# Antibody mutations at the surface of a WYL domain-containing protein

A loop tyrosine, flanked by a glutamate and a histidine, marked the site on the target, a WYL domain-containing protein from Lahexavirus. Beside the loop lay strands rich in arginine. The binder was an antibody Fv.

Target sequence: MAYTVLDYTNYKGDRKKRAVIPLKVRFESNNEYHGASWILEAYDVNKRRVRSFDIKQIHNPEVLENIDFTK

Starting design: VH: EVQLVESGGGLVQPGGSLRLSCAASGFTVSDYSMHWVRQAPGKGLEWVASILLSKGRTYYADSVKGRFTISADTSKNTAYLQMNSLRAEDTAVYYCARDGDPHYIDDNQLGYWGQGTLVTVSS VL: DIQMTQSPSSLSASVGDRVTITCRASQSVYYKLAWYQQKPGKAPKLLIYSADILESGVPSRFSGSRSGTDFTLTISSLQPEDFATYYCQQYLNVPRTFGQGTKVEIK

Structure prediction before any mutation:
């Protein structure tokens, strides 16, 4: 699978590049940390697990434009 | 290390009020979501309320909305549950809990728990 | 709200047995599922989060798995200290719903 590099700021304000394999985009509400927001579920290559990313915190969202989330 | 100590439980009549406290140490309460989870005698766990003070967000189970208020005071490093209009079905051990690593929005599992405080609502 | 249906409600097993507890979510919770152990008179203790990641200090005989909305907690070789009630919990969103629990009794 091709990796996508996210330029992402986490909840503590740390801005870092993350190598991920995008899996799904979903809307989520009622979360203490992000409230209502669009969420990217992606396999984080370095963490070797699926993680959630708040799309509002992705600084290079254009990298997601060509990814097919319908699979 | 991380510790959570609940207090404020006791016997109260229906319609009464109690305020529960959760004194925290080993972390700053405003940085983590703090939760109340209750367990009626002989029953399962029920999530009640949560707060993330740093973002000003609070959430409640439908069974307690309008009657309970969760809050936190950073200067005392303590979370609270104000319980009003108490009913017999509110009888339970009330646990305070904290979620996981705030670097990640998906670490919402409850990794740390207090030992609970008993609330009995009975005439 | 997301309902968590846990089975069985109780079971009895011998030391050394393989024990399996299941939990079904009424809708997808992705990997945001935790398992807790609770002994009588004690607070719950986190065992597994993210469906299959063991909490620090939890014995490796515990494991978790996911197939769609079905989640499984497995104890590969039951020990006397594993006598407890086990709960699953989804933590995708609020309300953070729990399964009704599975009481494990050791013969």
């Amino acid at each position: 699978m091709a990796y996508t590099v996210l330029d992402y700021t986490n909840y503590k304000g740390d801005r870092k590049k993350r190598a991920v394999i995008p899996l799904k985009v979903r809307f989520e509400s009622n979360n203490e940390y992000h409230g209502a927001s669009w969420i990217l579920e992606a396999y984080d290559v370095n963490k070797r697990r699926v993680r959630s990313f708040d799309i509002k915190q992705i600084h290079n969202p254009e990298v997601l434009e060509n990814i097919d989330f319908t699979k | 290390e991380v510790q959570l100590v609940e207090s404020g439980g006791g016997l109260v009549q229906p319609g009464g009020s109690l305020r529960l406290s959760c004194a925290a140490s080993g972390f700053t309460v405003s940085d983590y979501s703090m939760h109340w989870v209750r367990q009626a005698p002989g029953k399962g766990l029920e999530w009640v309320a949560s707060i993330l003070l740093s973002k000003g967000r609070t959430y409640y189970a439908d069974s307690v909305k309008g009657r309970f208020t969760i809050s936190a005071d950073t200067s005392k490093n303590t979370a609270y549950l104000q319980m009003n209009s108490l009913r017999a079905e509110d009888t339970a051990v009330y646990y305070c809990a904290r979620d996981g690593d705030p670097h990640y929005i998906d670490d919402n599992q409850l990794g740390y728990w207090g030992q609970g405080t008993l609330v009995t609502v009975s005439s | 709200d997301i309902q968590m249906t846990q089975s069985p409600s109780s079971l009895s097993a011998s030391v050394g047995d393989r024990v399996t507890i299941t939990c079904r979510a009424s809708q997808s919770v992705y990997y945001k599922l935790a398992w807790y152990q609770q002994k009588p008179g004690k607070a719950p203790k986190l065992l597994i989060y993210s469906a299959d990641i063991l909490e620090s200090g939890v014995p490796s005989r515990f494991s978790g798995s996911r197939s769609g909305t079905d989640f499984t907690l497995t104890i590969s070789s039951l020990q006397p200290e594993d006598f407890a009630t086990y709960y699953c919990q989804q933590y995708l969103n609020v309300p953070r719903t729990f399964g009704q629990g599975t009481k494990v009794e050791i013969k």

All structures and outcomes were computed predictions, not measurements. The prefixes H: and L: mark the binder's heavy and light chains, target residues have no prefix, and numbering is sequential along each chain. Each trial modified the baseline, the best design so far.

Trial 1. After H:Tyr32→Leu, H:Arg57→His and L:Tyr30→Asn, the binder was predicted to hold the target far more loosely than the baseline did. H:Arg57 had hydrogen-bonded to the backbone of Glu32 and Tyr33, L:Tyr30 had rested against Lys24 and Arg26, and H:Tyr32 had only grazed Tyr33. The shorter replacements may have fallen out of reach, but the variant could not be placed reliably.

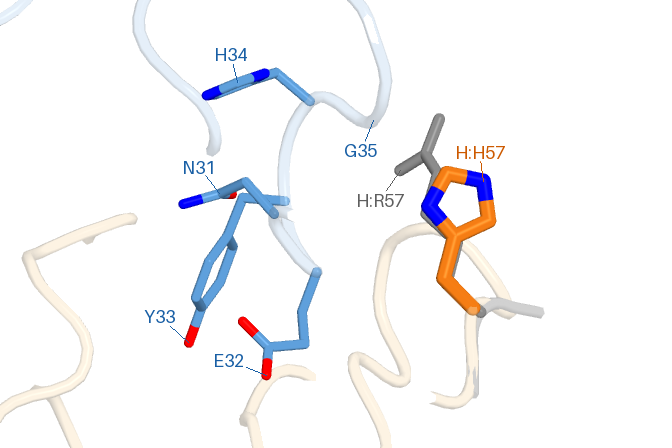
H:Arg57→His overlaid on the earlier pose near Glu32, Tyr33 and His34, with the old side chain gray, the new one orange and target residues blue. The close-ups each come from a single predicted structure, whose polar contacts are dashed; the text follows the consensus of the predictions, so the two can differ.

Trial 2. The H:Asp107→Trp and L:Lys32→Tyr variant was expected to bind about as well as the baseline, which was retained. The mutations removed salt bridges to Arg51 and Glu41, respectively. The tyrosine may have compensated by replacing a like-charge encounter with Arg26 with packing and a hydrogen bond.

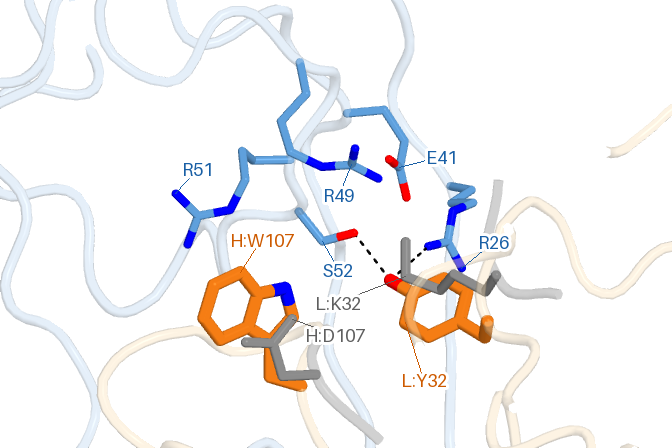
L:Lys32→Tyr and H:Asp107→Trp with Arg26, Glu41 and Arg51.

Trial 3. Versus the baseline, the H:Lys55→Ile and H:Asp107→Arg variant was modelled as much the weaker binder. The lysine had lain against Tyr11 and the aspartate had paired with Arg51. No dependable complex emerged, although repulsion between the new arginine and Arg51 was a plausible cause.

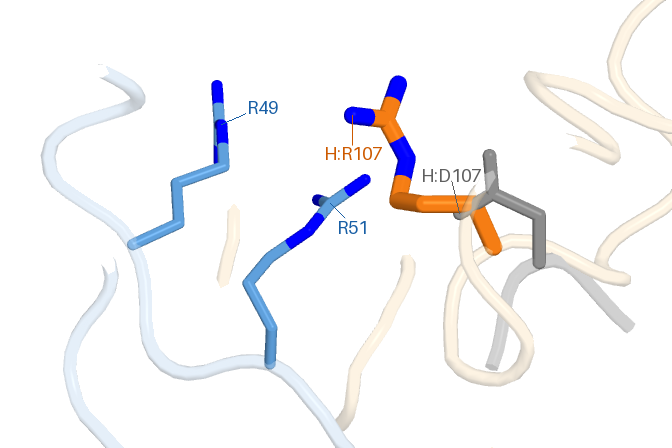
H:Asp107→Arg with Arg49 and Arg51.

Trial 4. As a result of H:Asp31→Phe and L:Leu92→His, predicted affinity fell sharply. The aspartate had merely brushed Tyr33, and the leucine Arg26, Glu28 and Asn31. Such faint contacts did not explain why the variant lacked a credible binding position.

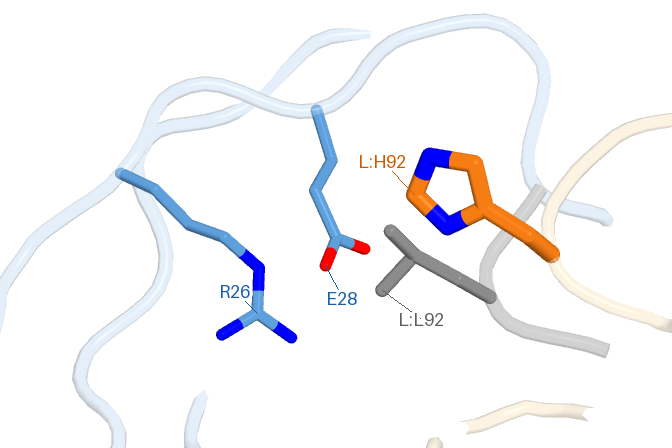
L:Leu92→His with Arg26 and Glu28.

Trial 5. The prediction was that H:Lys55→Tyr, H:Tyr104→Phe and H:Ile105→Leu greatly weakened binding. H:Lys55 had touched Tyr11, H:Tyr104 had hydrogen-bonded to Lys47, and H:Ile105 had nestled among Tyr33, His34, Ser52, Phe53 and Asp54. The missing hydroxyl or altered branching may have mattered, but the new arrangement remained uncertain.

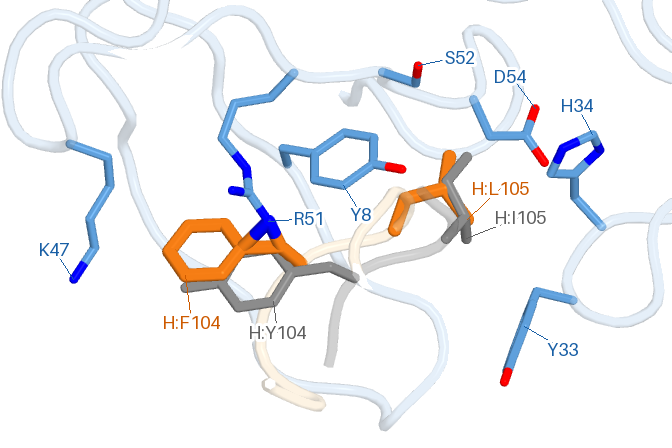
H:Ile105→Leu and H:Tyr104→Phe with Tyr33, His34, Lys47 and Arg51.

Trial 6. After H:Ser50→Thr, H:Tyr59→Arg and H:Asp106→Tyr, the modelled grip was far looser than the baseline's. H:Ser50 had hydrogen-bonded to Glu32, H:Tyr59 had covered Asn30 through Glu32, and H:Asp106 had formed a salt bridge with Arg51. Disturbing loop and strand contacts together perhaps explained why no convincing fit was found.

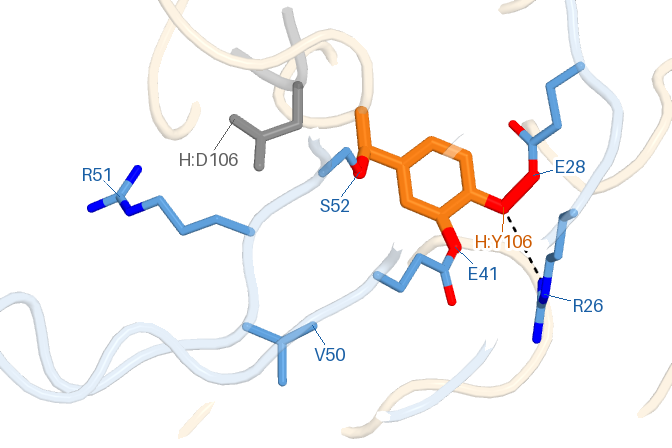
H:Asp106→Tyr with Val50, Arg51 and Ser52.

Trial 7. The H:Pro102→Gly, H:Gly111→Ala and L:Asn93→Asp variant was expected to bind more tightly than the baseline, and replaced it. L:Asp93 hydrogen-bonded to Asn30, which the asparagine had only skimmed, and L:Arg96 gained a bond to the Asn30 backbone. The glycine gave up proline's packing against Tyr11 and Lys12, while H:Ile105 reached Tyr11 and H:Ala111 made no lasting contact. Better anchoring of Asn30 or a more flexible heavy-chain loop could have contributed, but neither was tested alone.

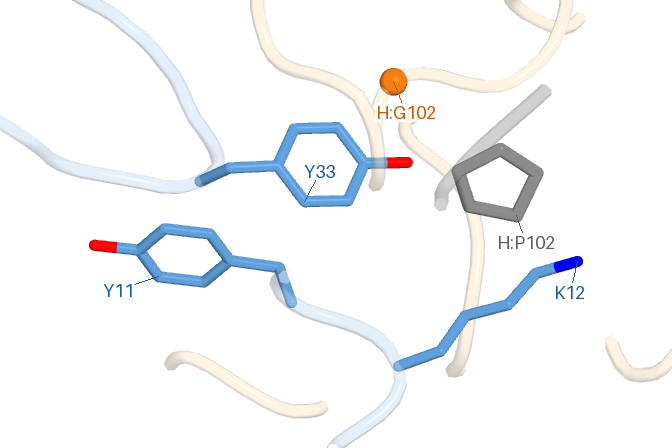
H:Pro102→Gly with Tyr11, Lys12 and Tyr33.

Trial 8. Versus the new baseline, the H:Asn108→Ile and L:Lys32→Arg variant was predicted to be the weaker binder. The isoleucine traded a hydrogen bond to Asn31 for nonpolar contact with Tyr33, and H:Ile105 lost touch with Phe53. The arginine kept the salt bridge that the lysine by then made with Glu28 and added a bond to Ser52, leaving the isoleucine as the likelier cause.

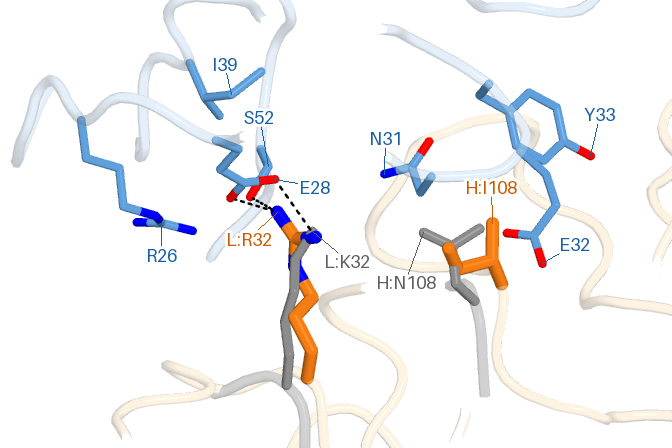
L:Lys32→Arg and H:Asn108→Ile with Glu28, Asn31, Tyr33 and Ser52.

Trial 9. With H:Leu52→Arg, L:Tyr30→Leu and L:Val94→Leu, computed affinity decreased steeply. Each position kept its neighbours: Glu32 and Tyr33 for the first, Arg26 for the second and Asn30 for the third. The cost may have been indirect, since H:Ser33, H:Asn108 and L:Lys32 lost their respective polar links to Tyr33, Asn31 and Glu28.

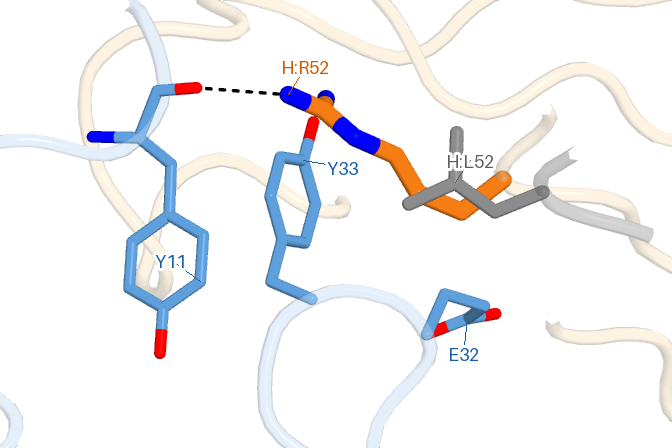
H:Leu52→Arg with Tyr11, Glu32 and Tyr33.

Trial 10. Modelling suggested that H:Ser33→Ala and H:Asn108→Ile weakened binding. The alanine preserved the main-chain hydrogen bond to Tyr33, which needs no hydroxyl. The isoleucine again gave up Asn31, and contacts elsewhere with Tyr11, Gly35 and Phe53 disappeared as in trial 8, casting further suspicion on the shared mutation.

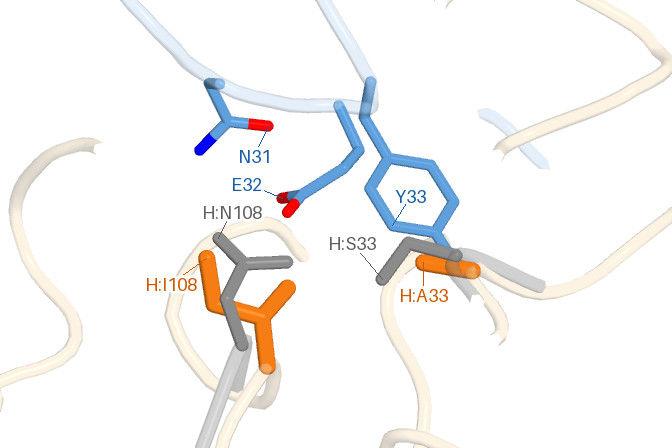
H:Ser33→Ala and H:Asn108→Ile with Asn31, Glu32 and Tyr33.

Trial 11. After L:Tyr30→Lys and L:Ser50→Leu, the binder was predicted to hold on much more loosely than the baseline. The tyrosine had leaned on Arg26 and the serine had hydrogen-bonded to Arg49. The new contacts could not be resolved, but lysine may have repelled Arg26, and a leucine side chain cannot form hydrogen bonds.

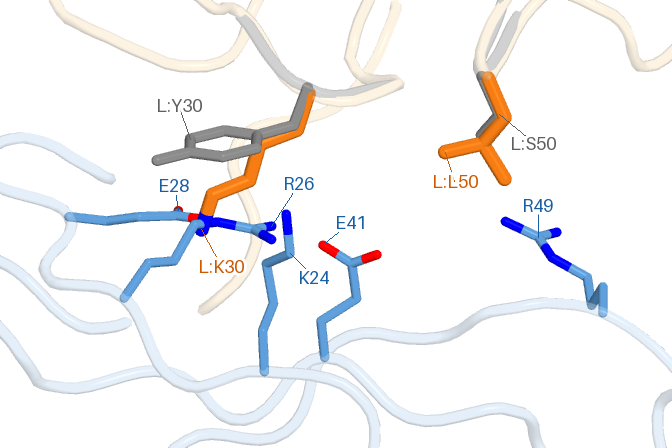
L:Ser50→Leu and L:Tyr30→Lys overlaid on the earlier pose near Lys24, Arg26 and Arg49.

Trial 12. The H:His103→Gln, H:Asp106→Thr and L:Tyr30→Phe variant was expected to bind far less tightly than the baseline. The threonine still touched Arg51 and Ser52 but lacked the aspartate's salt bridge and hydrogen bond, suggesting that packing alone was insufficient there. The glutamine also exchanged Tyr11 and Lys12 for Asn10, and the phenylalanine met Glu41 instead of Arg26.

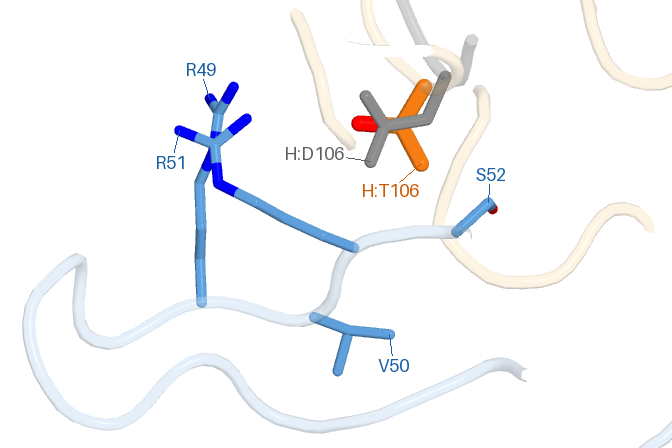
H:Asp106→Thr with Arg49, Arg51 and Ser52.

Trial 13. Against the baseline, the L:Lys32→Asn and L:Arg96→Asn variant was computed to be a far weaker binder. The original residues had formed salt bridges with Glu28 and Glu32, respectively. Short, neutral amides could not supply that charge pairing, which may be why no trustworthy complex resulted.

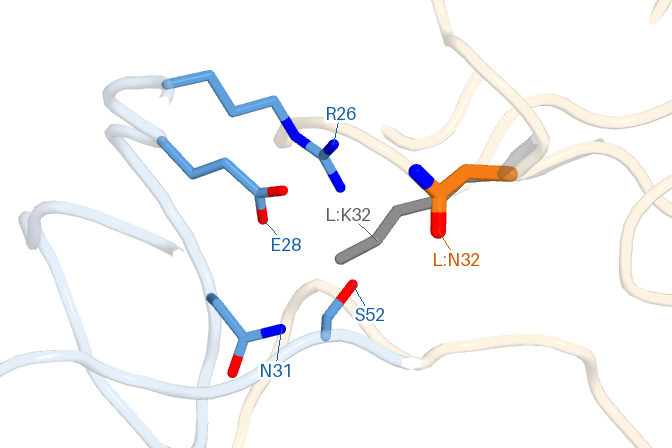
L:Lys32→Asn overlaid on the earlier pose near Arg26, Glu28 and Ser52.

Trial 14. As a result of H:Ser33→Arg, H:Ser50→Tyr and H:Asp106→Trp, predicted affinity dropped greatly. The arginine and tyrosine still engaged Glu32, as the serines had, but the binder sat differently. The tryptophan lay against Glu28 through Asn30, Ala36, Ser37 and Ile39 instead of Arg51 and Ser52. The original arrangement probably lacked room for so much bulk.

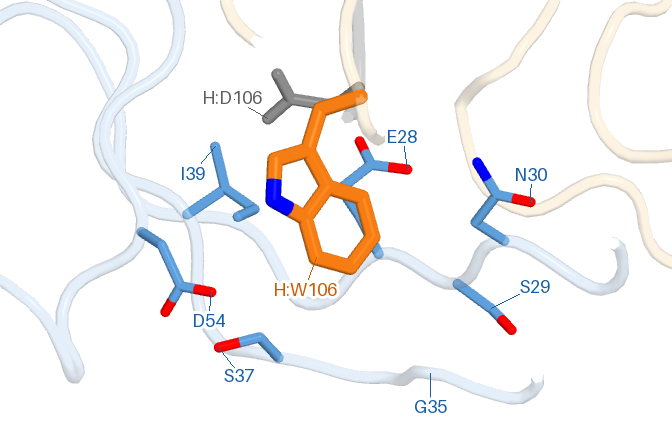
H:Asp106→Trp with Glu28, Asn30 and Ile39, the old binder overlaid on the new pose.

Trial 15. The calculations indicated that H:Tyr59→Leu and H:Asp99→Leu severely weakened binding. Both leucines stayed against the target loop, but the hydrogen bonds to the Asn31 backbone and to Tyr33 vanished. H:Asp106 also lost its bonds to Arg51 and Ser52. Nonpolar contact thus seemed a poor substitute for polar groups at these positions.

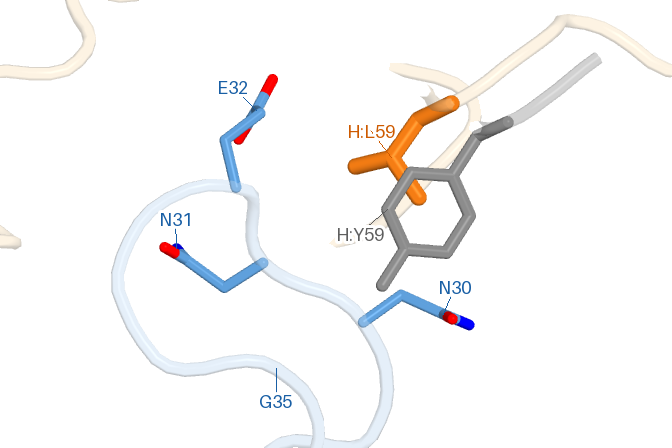
H:Tyr59→Leu with Asn30, Asn31 and Glu32.

Trial 16. After H:Ile105→Pro and L:Lys32→Arg, the binder was predicted to hold the target more tightly than the baseline, and both mutations were carried forward. The proline kept most of the isoleucine's neighbours, exchanged Tyr33 for Ile39 and bonded to Asn31 through its backbone, while H:Asn108 released that residue. The arginine bridged both Glu28 and Glu41 and hydrogen-bonded to Ser52. A stiffer loop and arginine's broader charged group may both have helped, although the same arginine had accompanied a loss in trial 8.

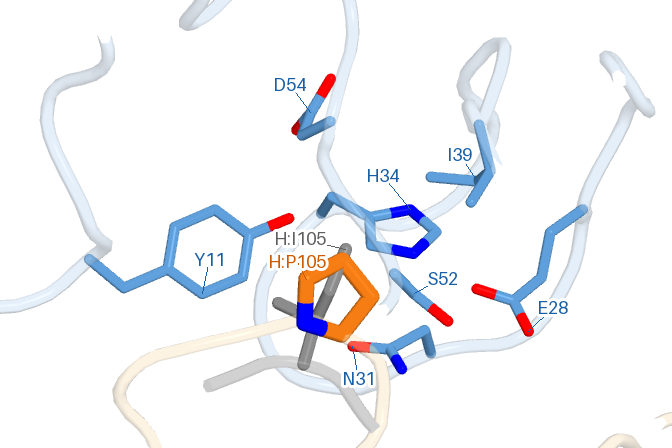
H:Ile105→Pro with Tyr11, Asn31, His34 and Ile39.

Trial 17. Versus that baseline, the H:Tyr59→Leu, L:Tyr49→Phe and L:Ile53→Arg variant was modelled as the weaker binder. The leucine kept Glu32 but lost Asn30 and Asn31, and the light chain's hydrogen bonds to Asn30 also broke. L:Arg53 touched Arg49 as the isoleucine had, now with a like charge, while L:Phe49 remained peripheral. Either the lost loop contacts or repulsion could have accounted for the decline.

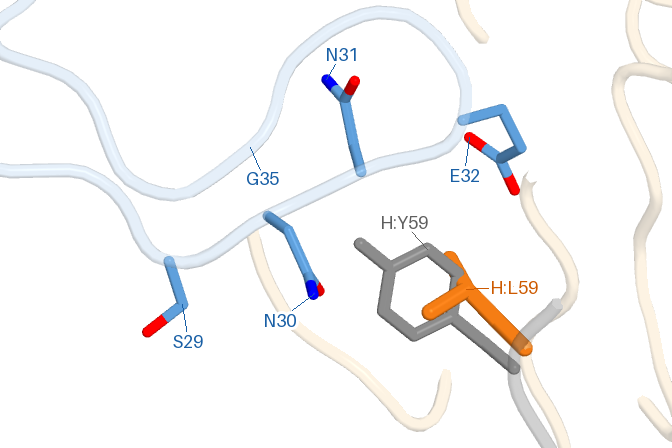
H:Tyr59→Leu with Ser29, Asn30, Asn31 and Glu32.

The best design came from trial 16 and was predicted to bind far better than the start, with a confidently modelled interface. It carried H:Pro102→Gly, H:Ile105→Pro, H:Gly111→Ala, L:Lys32→Arg and L:Asn93→Asp.

Final design: VH: EVQLVESGGGLVQPGGSLRLSCAASGFTVSDYSMHWVRQAPGKGLEWVASILLSKGRTYYADSVKGRFTISADTSKNTAYLQMNSLRAEDTAVYYCARDGDGHYPDDNQLAYWGQGTLVTVSS VL: DIQMTQSPSSLSASVGDRVTITCRASQSVYYRLAWYQQKPGKAPKLLIYSADILESGVPSRFSGSRSGTDFTLTISSLQPEDFATYYCQQYLDVPRTFGQGTKVEIK

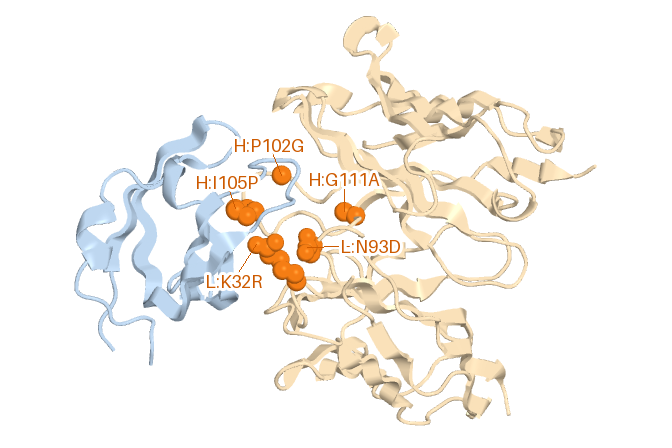
The final complex, with the target pale blue, the binder pale orange and side chains that differ from the start as orange spheres.

No mutation was tested alone, so the preferences of individual positions remained inferences. Around the loop from Asn30 to Gly35, the predictions favored a polar network: small residues at H:Ser33 and H:Ser50, hydrogen bonding from H:Arg57, H:Tyr59, H:Asp99, H:Asn108 and L:Asp93, and the positive charge of L:Arg96 beside Glu32. Along the strands, they favored compact H:Pro105 against Ile39 and Phe53, acidic H:Asp106 facing Arg49 and Arg51, aromatic L:Tyr30 against Arg26, and L:Arg32 spanning Glu28 and Glu41. They disfavored adding positive charge near the target's arginines, crowding Glu32 with large side chains, neutralizing H:Asp106, and replacing the loop's hydrogen-bond partners with leucine or isoleucine.